The target is 4-hydroxy-4-methyl-2-oxoglutarate aldolase from Pseudomonadota.

Target sequence: MSSLIYEGKKMKLTTDLCDEYEEDLITGSLQLLPLQFNMYGKKRQIAGEVTTIKALEDNSMVRKTLGSKGDGRILLIDGGGSRRFALMGGDLGQVAEKNSWQGVIVFGCIRDVAELSVLDVGVWALGTCPRKSIKKNSGSINENIYIENVLISSGDYCAADEDGVIISKKKLY

Starting minibinder: GLEEAEEEYDEVQDLYVDTYNEYWDLKDMGDDAEELADYYYKLYKYYKSVFFEEVQPAYLAALAQ

All structures and changes in binding described here are computed from predicted interfaces rather than measured.

## Trial 1: Asp14

Following substitution of aspartate 14 to glycine, the binder is predicted to bind far more strongly, and this variant becomes the incumbent. Asp14, in the first helix, forms a salt bridge with the target's Lys98, which glycine only grazes. Hydrogen bonds appear elsewhere, from the binder's Asp10 to Lys98 and from its Asn21 to the target's Arg63. Removing the side chain may let the helix settle better against the target.

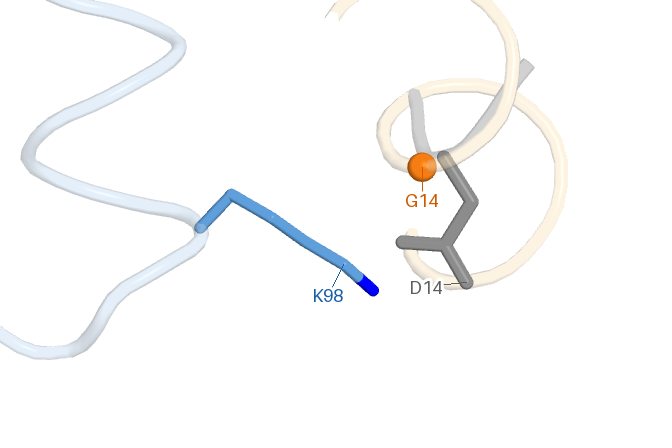
Aspartate 14 (gray) to glycine (orange), with the target's Lys98 in blue. In every panel, a dashed line is a polar contact in that particular model; some don't hold up in repeat predictions, and the text doesn't count them.

## Trial 2: Trp24

Tryptophan 24 to tyrosine versus the incumbent: a large predicted advantage to the incumbent. Trp24, further along the first helix, rests against the target's Arg63 and Lys135. The tyrosine variant cannot be placed reliably, so I can only infer that a smaller ring covers these long side chains too poorly.

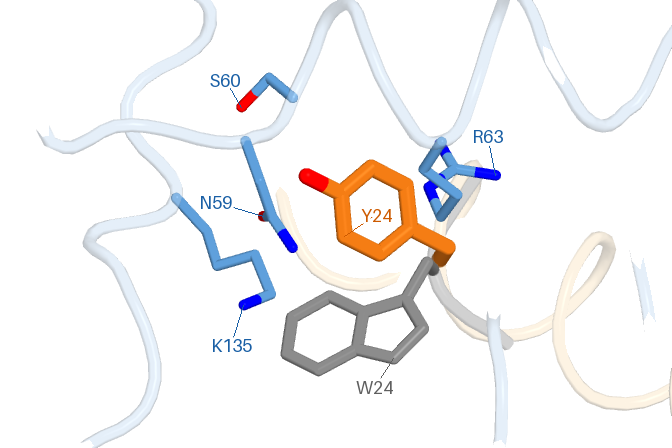
Tryptophan 24 to tyrosine, overlaid on the earlier pose, with the target's Asn59, Ser60, Arg63 and Lys135.

## Trial 3: Asp25

For predicted binding, aspartate 25 to threonine is detrimental. This first-helix aspartate pairs with the target's Arg63, whereas threonine makes no lasting contact. The binder's Asn21 also loses its hydrogen bond to Arg63, suggesting that the carboxylate helps hold the arginine in position.

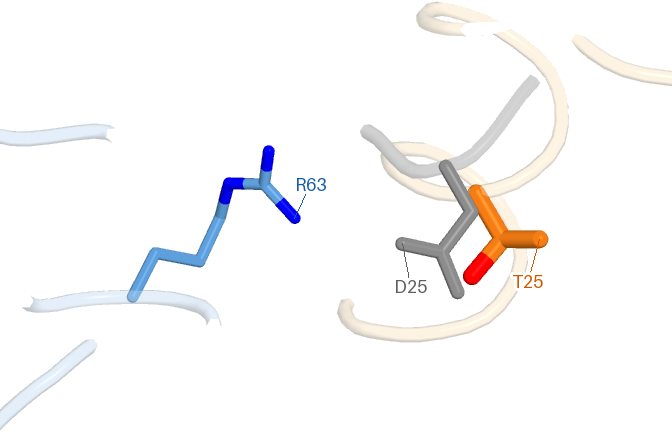
Aspartate 25 to threonine, with the target's Arg63.

## Trial 4: Val17

The valine 17 to alanine variant is expected to bind far less strongly. From the middle of the first helix, Val17 nestles against the target's Gln94, Val95 and Lys98. Alanine reaches only Lys98, and the backbone hydrogen bond between that lysine and the binder's Asp10 disappears. The missing methyl groups probably leave a gap in the interface.

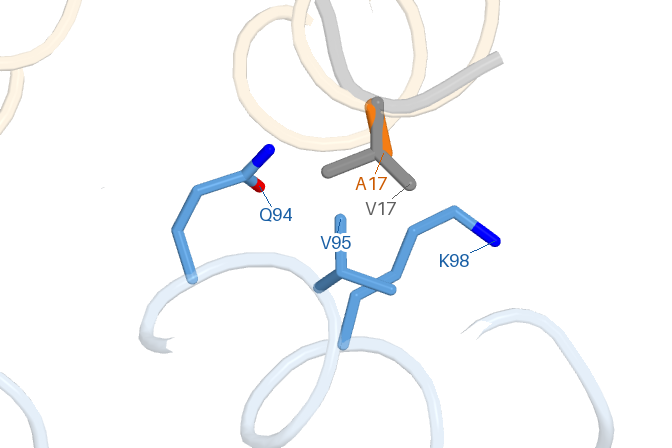
Valine 17 to alanine, with the target's Gln94, Val95 and Lys98.

## Trial 5: Asn21

Following the change of asparagine 21 to arginine, modelled binding is far weaker. Asn21, on the first helix, hydrogen-bonds to the target's Arg63, partly through the backbone, while the variant has no dependable pose. A long, positive side chain could both crowd this site and repel Arg63.

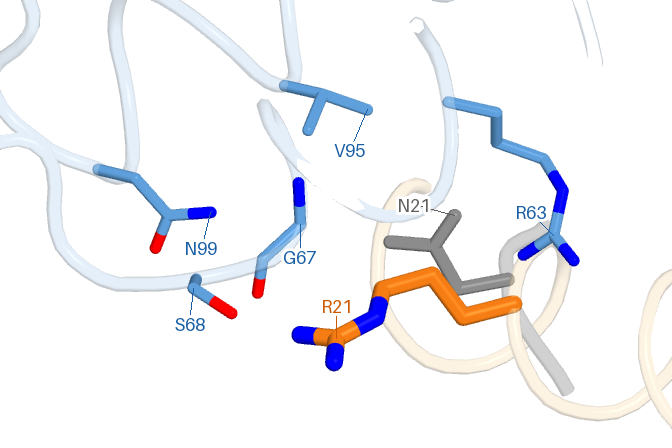
Asparagine 21 to arginine, overlaid on the earlier pose, with target residues including Arg63, Gly67 and Val95.

## Trial 6: Trp24

Comparing tryptophan 24 to serine with the incumbent, the prediction heavily favors the incumbent. Serine keeps none of the indole's packing against the target's Arg63 and Lys135, and the binder adopts a different pose. Together with the tyrosine result, this suggests that the broad ring anchors this end of the helix.

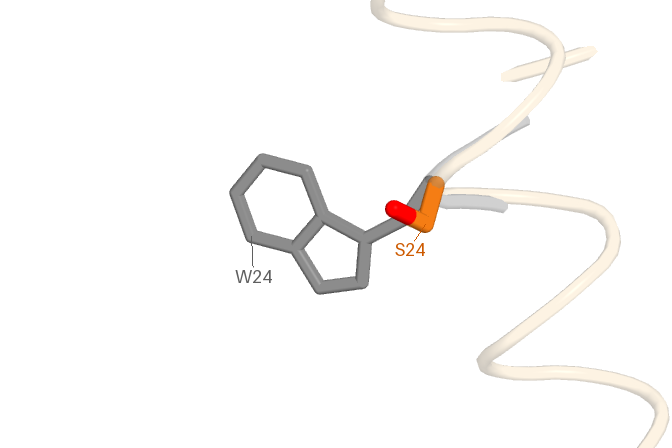
Tryptophan 24 to serine, with the old binder overlaid on the new pose and no target residue near enough to draw.

## Trial 7: Asp10

For computed binding, aspartate 10 to glycine is about neutral, so the incumbent stays. Either residue at this early first-helix position makes a backbone hydrogen bond with the target's Lys98. That bond does not need the carboxylate, which may be why removing it matters so little.

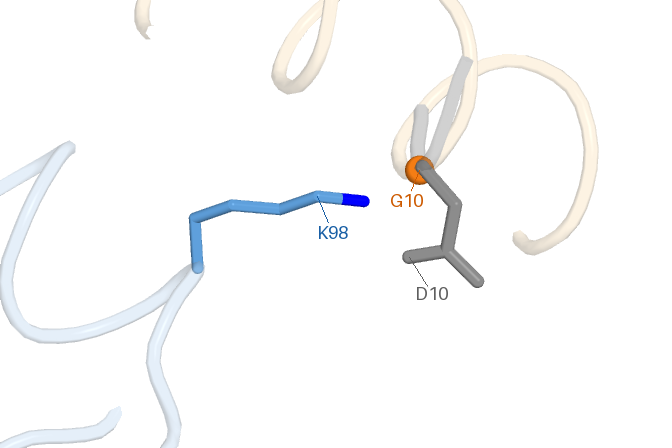
Aspartate 10 to glycine, with the target's Lys98.

## Trial 8: Lys48

The lysine 48 to arginine variant is predicted to bind far less strongly. Lys48 reaches from the second helix to form a salt bridge with the target's Asp91. Arginine preserves the charge, yet no convincing complex emerges. The binder's Tyr16, Tyr20 and Tyr44 also gather around Asp91, so there may be too little room for a guanidinium group.

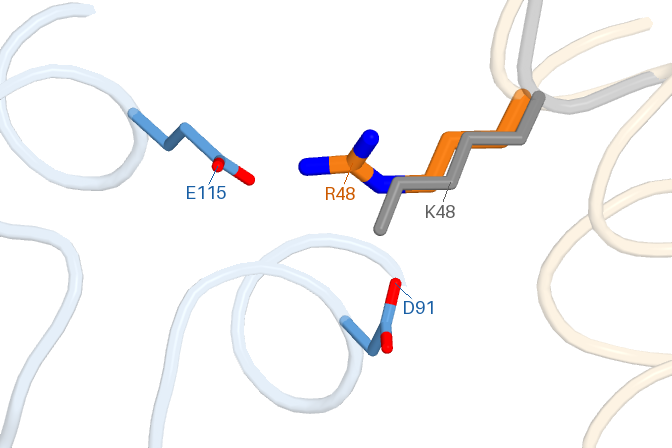
Lysine 48 to arginine, overlaid on the earlier pose, with the target's Asp91 and Glu115.

## Trial 9: Asp10

Following substitution of aspartate 10 to alanine, the binder is expected to bind about as strongly as before, and Asp10 is retained. Alanine loses the backbone hydrogen bond with the target's Lys98, but the binder's Asp18 gains a salt bridge to that lysine. One interaction may offset the other.

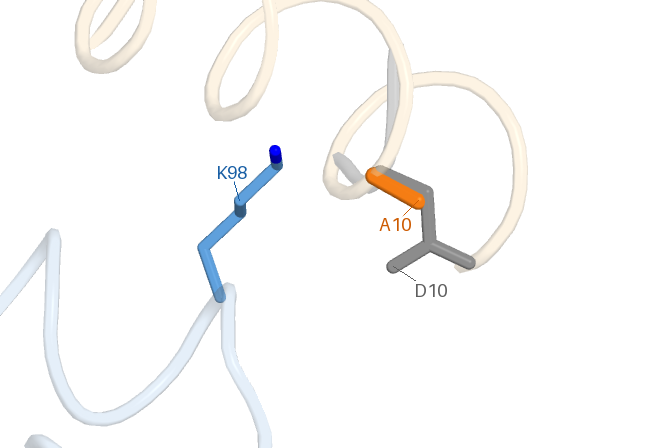
Aspartate 10 to alanine, with the target's Lys98.

## Trial 10: Asn21

Asparagine 21 to leucine versus the incumbent: the predicted advantage goes to the variant, so Leu21 joins Gly14 in a new incumbent. Hydrogen bonding to the target's Arg63 gives way to packing against its Arg63, Gly67 and Val95. A valine, a glycine and the aliphatic stem of an arginine offer a largely nonpolar surface. That plausibly suits leucine better than either the polar asparagine or the longer, charged arginine tried earlier.

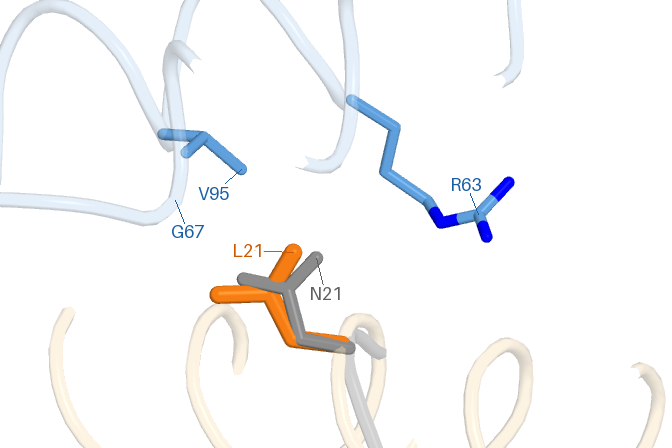
Asparagine 21 to leucine, with the target's Arg63, Gly67 and Val95.

## Trial 11: Leu60

For modelled binding, leucine 60 to methionine is essentially neutral and is not carried forward. Near the end of the second helix, both side chains lean on the target's Val118. This contact seems to accept either hydrophobic shape.

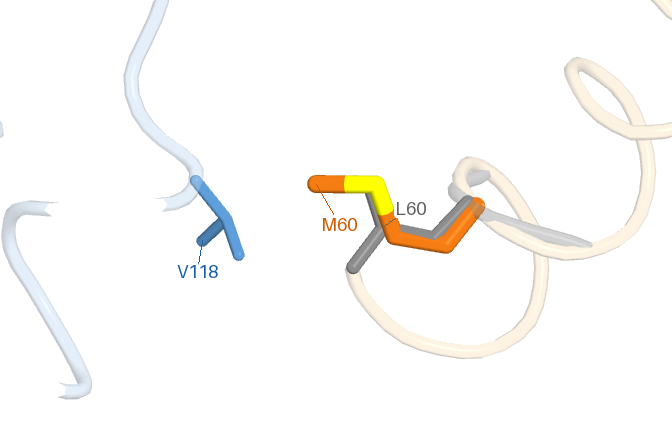
Leucine 60 to methionine, with the target's Val118.

## Trial 12: Asp10

The aspartate 10 to alanine variant, now made with Leu21 present, is predicted to bind about as strongly as the incumbent, which stays. Here Asp10 has a salt bridge as well as a backbone hydrogen bond with the target's Lys98. Alanine gives these up, and the binder's Asp18 again pairs with the lysine, which apparently can use either acidic partner.

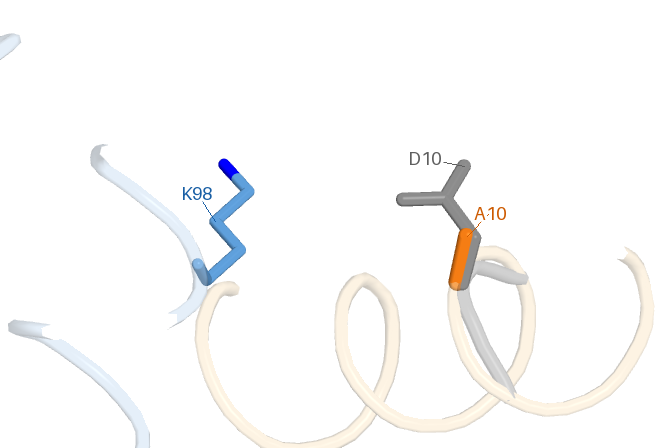
Aspartate 10 to alanine, beside the target's Lys98.

## Trial 13: Tyr9

Following the change of tyrosine 9 to glutamine, predicted binding is weaker. Tyr9, early in the first helix, lies against the target's Glu97 and hydrogen-bonds to it, while glutamine finds no stable partner. The binder's Asp10 also loses its bonds to the target's Lys98, and its Leu60 leaves the target's Val118. The ring may therefore steady this whole end of the interface.

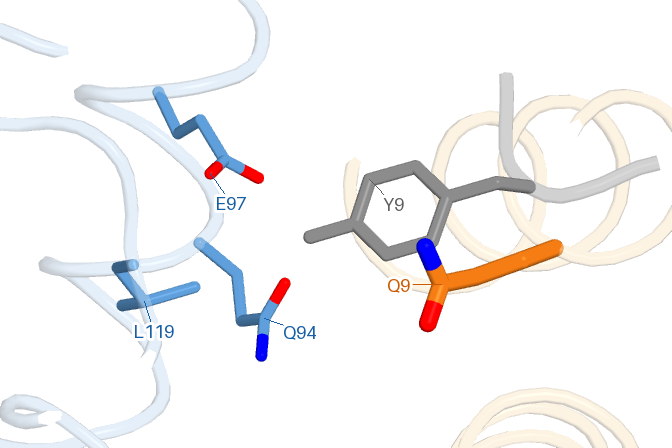
Tyrosine 9 to glutamine, with the target's Gln94, Glu97 and Leu119.

## Trial 14: Phe52

Phenylalanine 52 to tyrosine versus the incumbent: roughly a tie in computed binding, so phenylalanine remains. This second-helix ring sits against the target's Glu115 in both designs. Tyrosine adds hydrogen bonds to the target's Gln94 and Glu115, while the binder's Asp10 loses its salt bridge to the target's Lys98. The new bonds may do little more than replace those these polar groups would make with water.

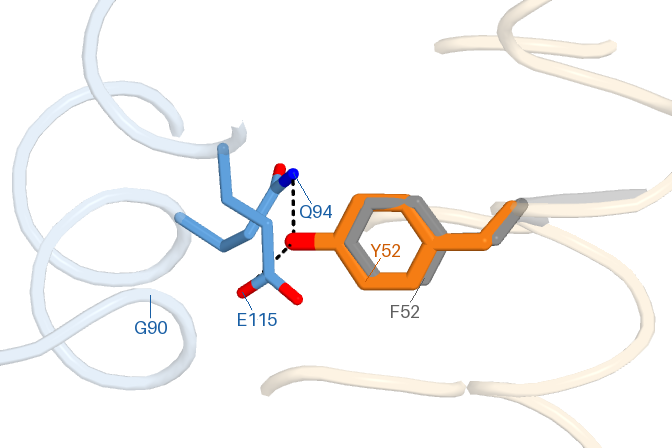
Phenylalanine 52 to tyrosine, with the target's Gly90, Gln94 and Glu115.

## Trial 15: Leu36

For predicted binding, leucine 36 to glutamate is about neutral, and the incumbent is unchanged. Neither residue at this second-helix position holds a contact with the target, which probably explains why even an added charge makes little difference.

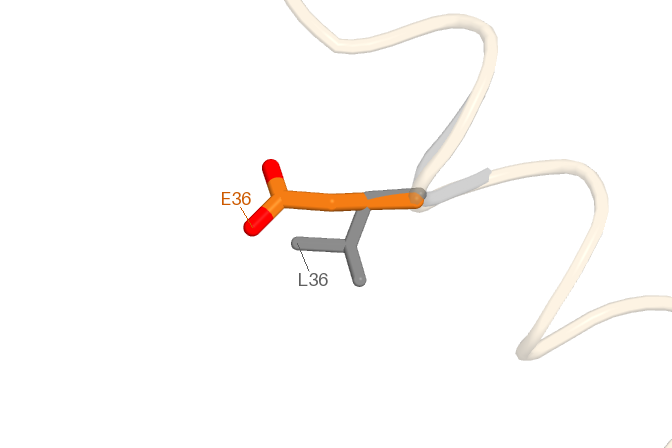
Leucine 36 to glutamate, with no target residue near enough to draw.

## Trial 16: Asp28

The aspartate 28 to valine variant is expected to bind about as strongly as the incumbent and is not adopted. Asp28, late in the first helix, forms salt bridges with the target's Arg63 and Lys64, whereas valine merely brushes the target's Arg63 and Lys135. The contacts do not explain why this loss costs so little.

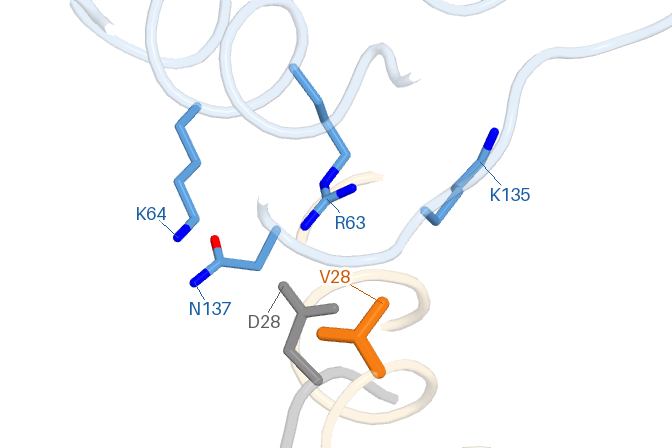
Aspartate 28 to valine, with the target's Arg63, Lys64, Lys135 and Asn137.

## Trial 17: Val17

Following substitution of valine 17 to glutamine, the binder is predicted to bind far more weakly. Valine fits against the target's Gln94, Val95 and Lys98, but with glutamine the binder's placement becomes uncertain. Taken with the alanine result, this suggests a snug site, for which alanine is too small and glutamine too long or too polar.

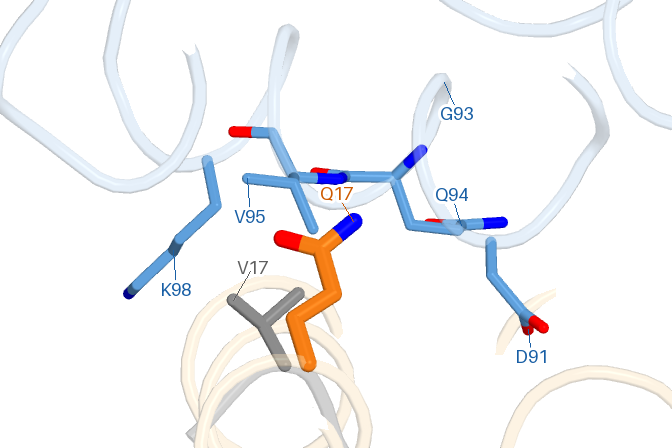
Valine 17 to glutamine, overlaid on the earlier pose, with target residues including Gln94, Val95 and Lys98.

## What this target wants

The best design carries aspartate 14 to glycine and asparagine 21 to leucine. It has a confidently modelled interface and is predicted to bind far more strongly than the start.

Final sequence: GLEEAEEEYDEVQGLYVDTYLEYWDLKDMGDDAEELADYYYKLYKYYKSVFFEEVQPAYLAALAQ

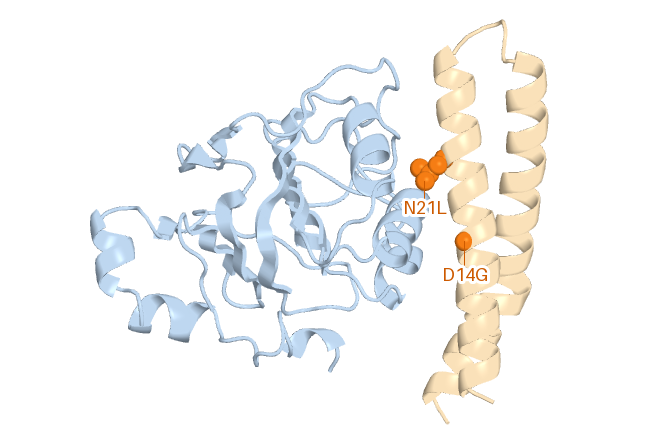
The final complex, with the target pale blue, the binder pale orange and the substituted positions, Gly14 and Leu21, as orange spheres.

The predictions favor a binder whose first helix lays well-fitted nonpolar and aromatic side chains on the target. Val17 meets the target's Gln94, Val95 and Lys98, Leu21 covers its Arg63, Gly67 and Val95, Trp24 lies on its Arg63 and Lys135, and Tyr9 engages its Glu97. At binder position 14, glycine is much preferred to aspartate, despite the lost salt bridge.

Among the binder's charges, the predictions favor lysine at 48, facing the target's Asp91, and aspartate at 25, though the latter is tested only before Leu21 arrives. Positions 10, 28, 36, 52 and 60 tolerate the substitutions tried. The binder's Gln13, Tyr16, Tyr20, Tyr44 and Phe51 also line the interface, but their importance is untested.

The predictions argue against shrinking Trp24, replacing Val17 with something smaller or more polar, removing the ring of Tyr9, or putting arginine at 21 or 48. On this surface they reward close fit more consistently than extra hydrogen bonds or salt bridges.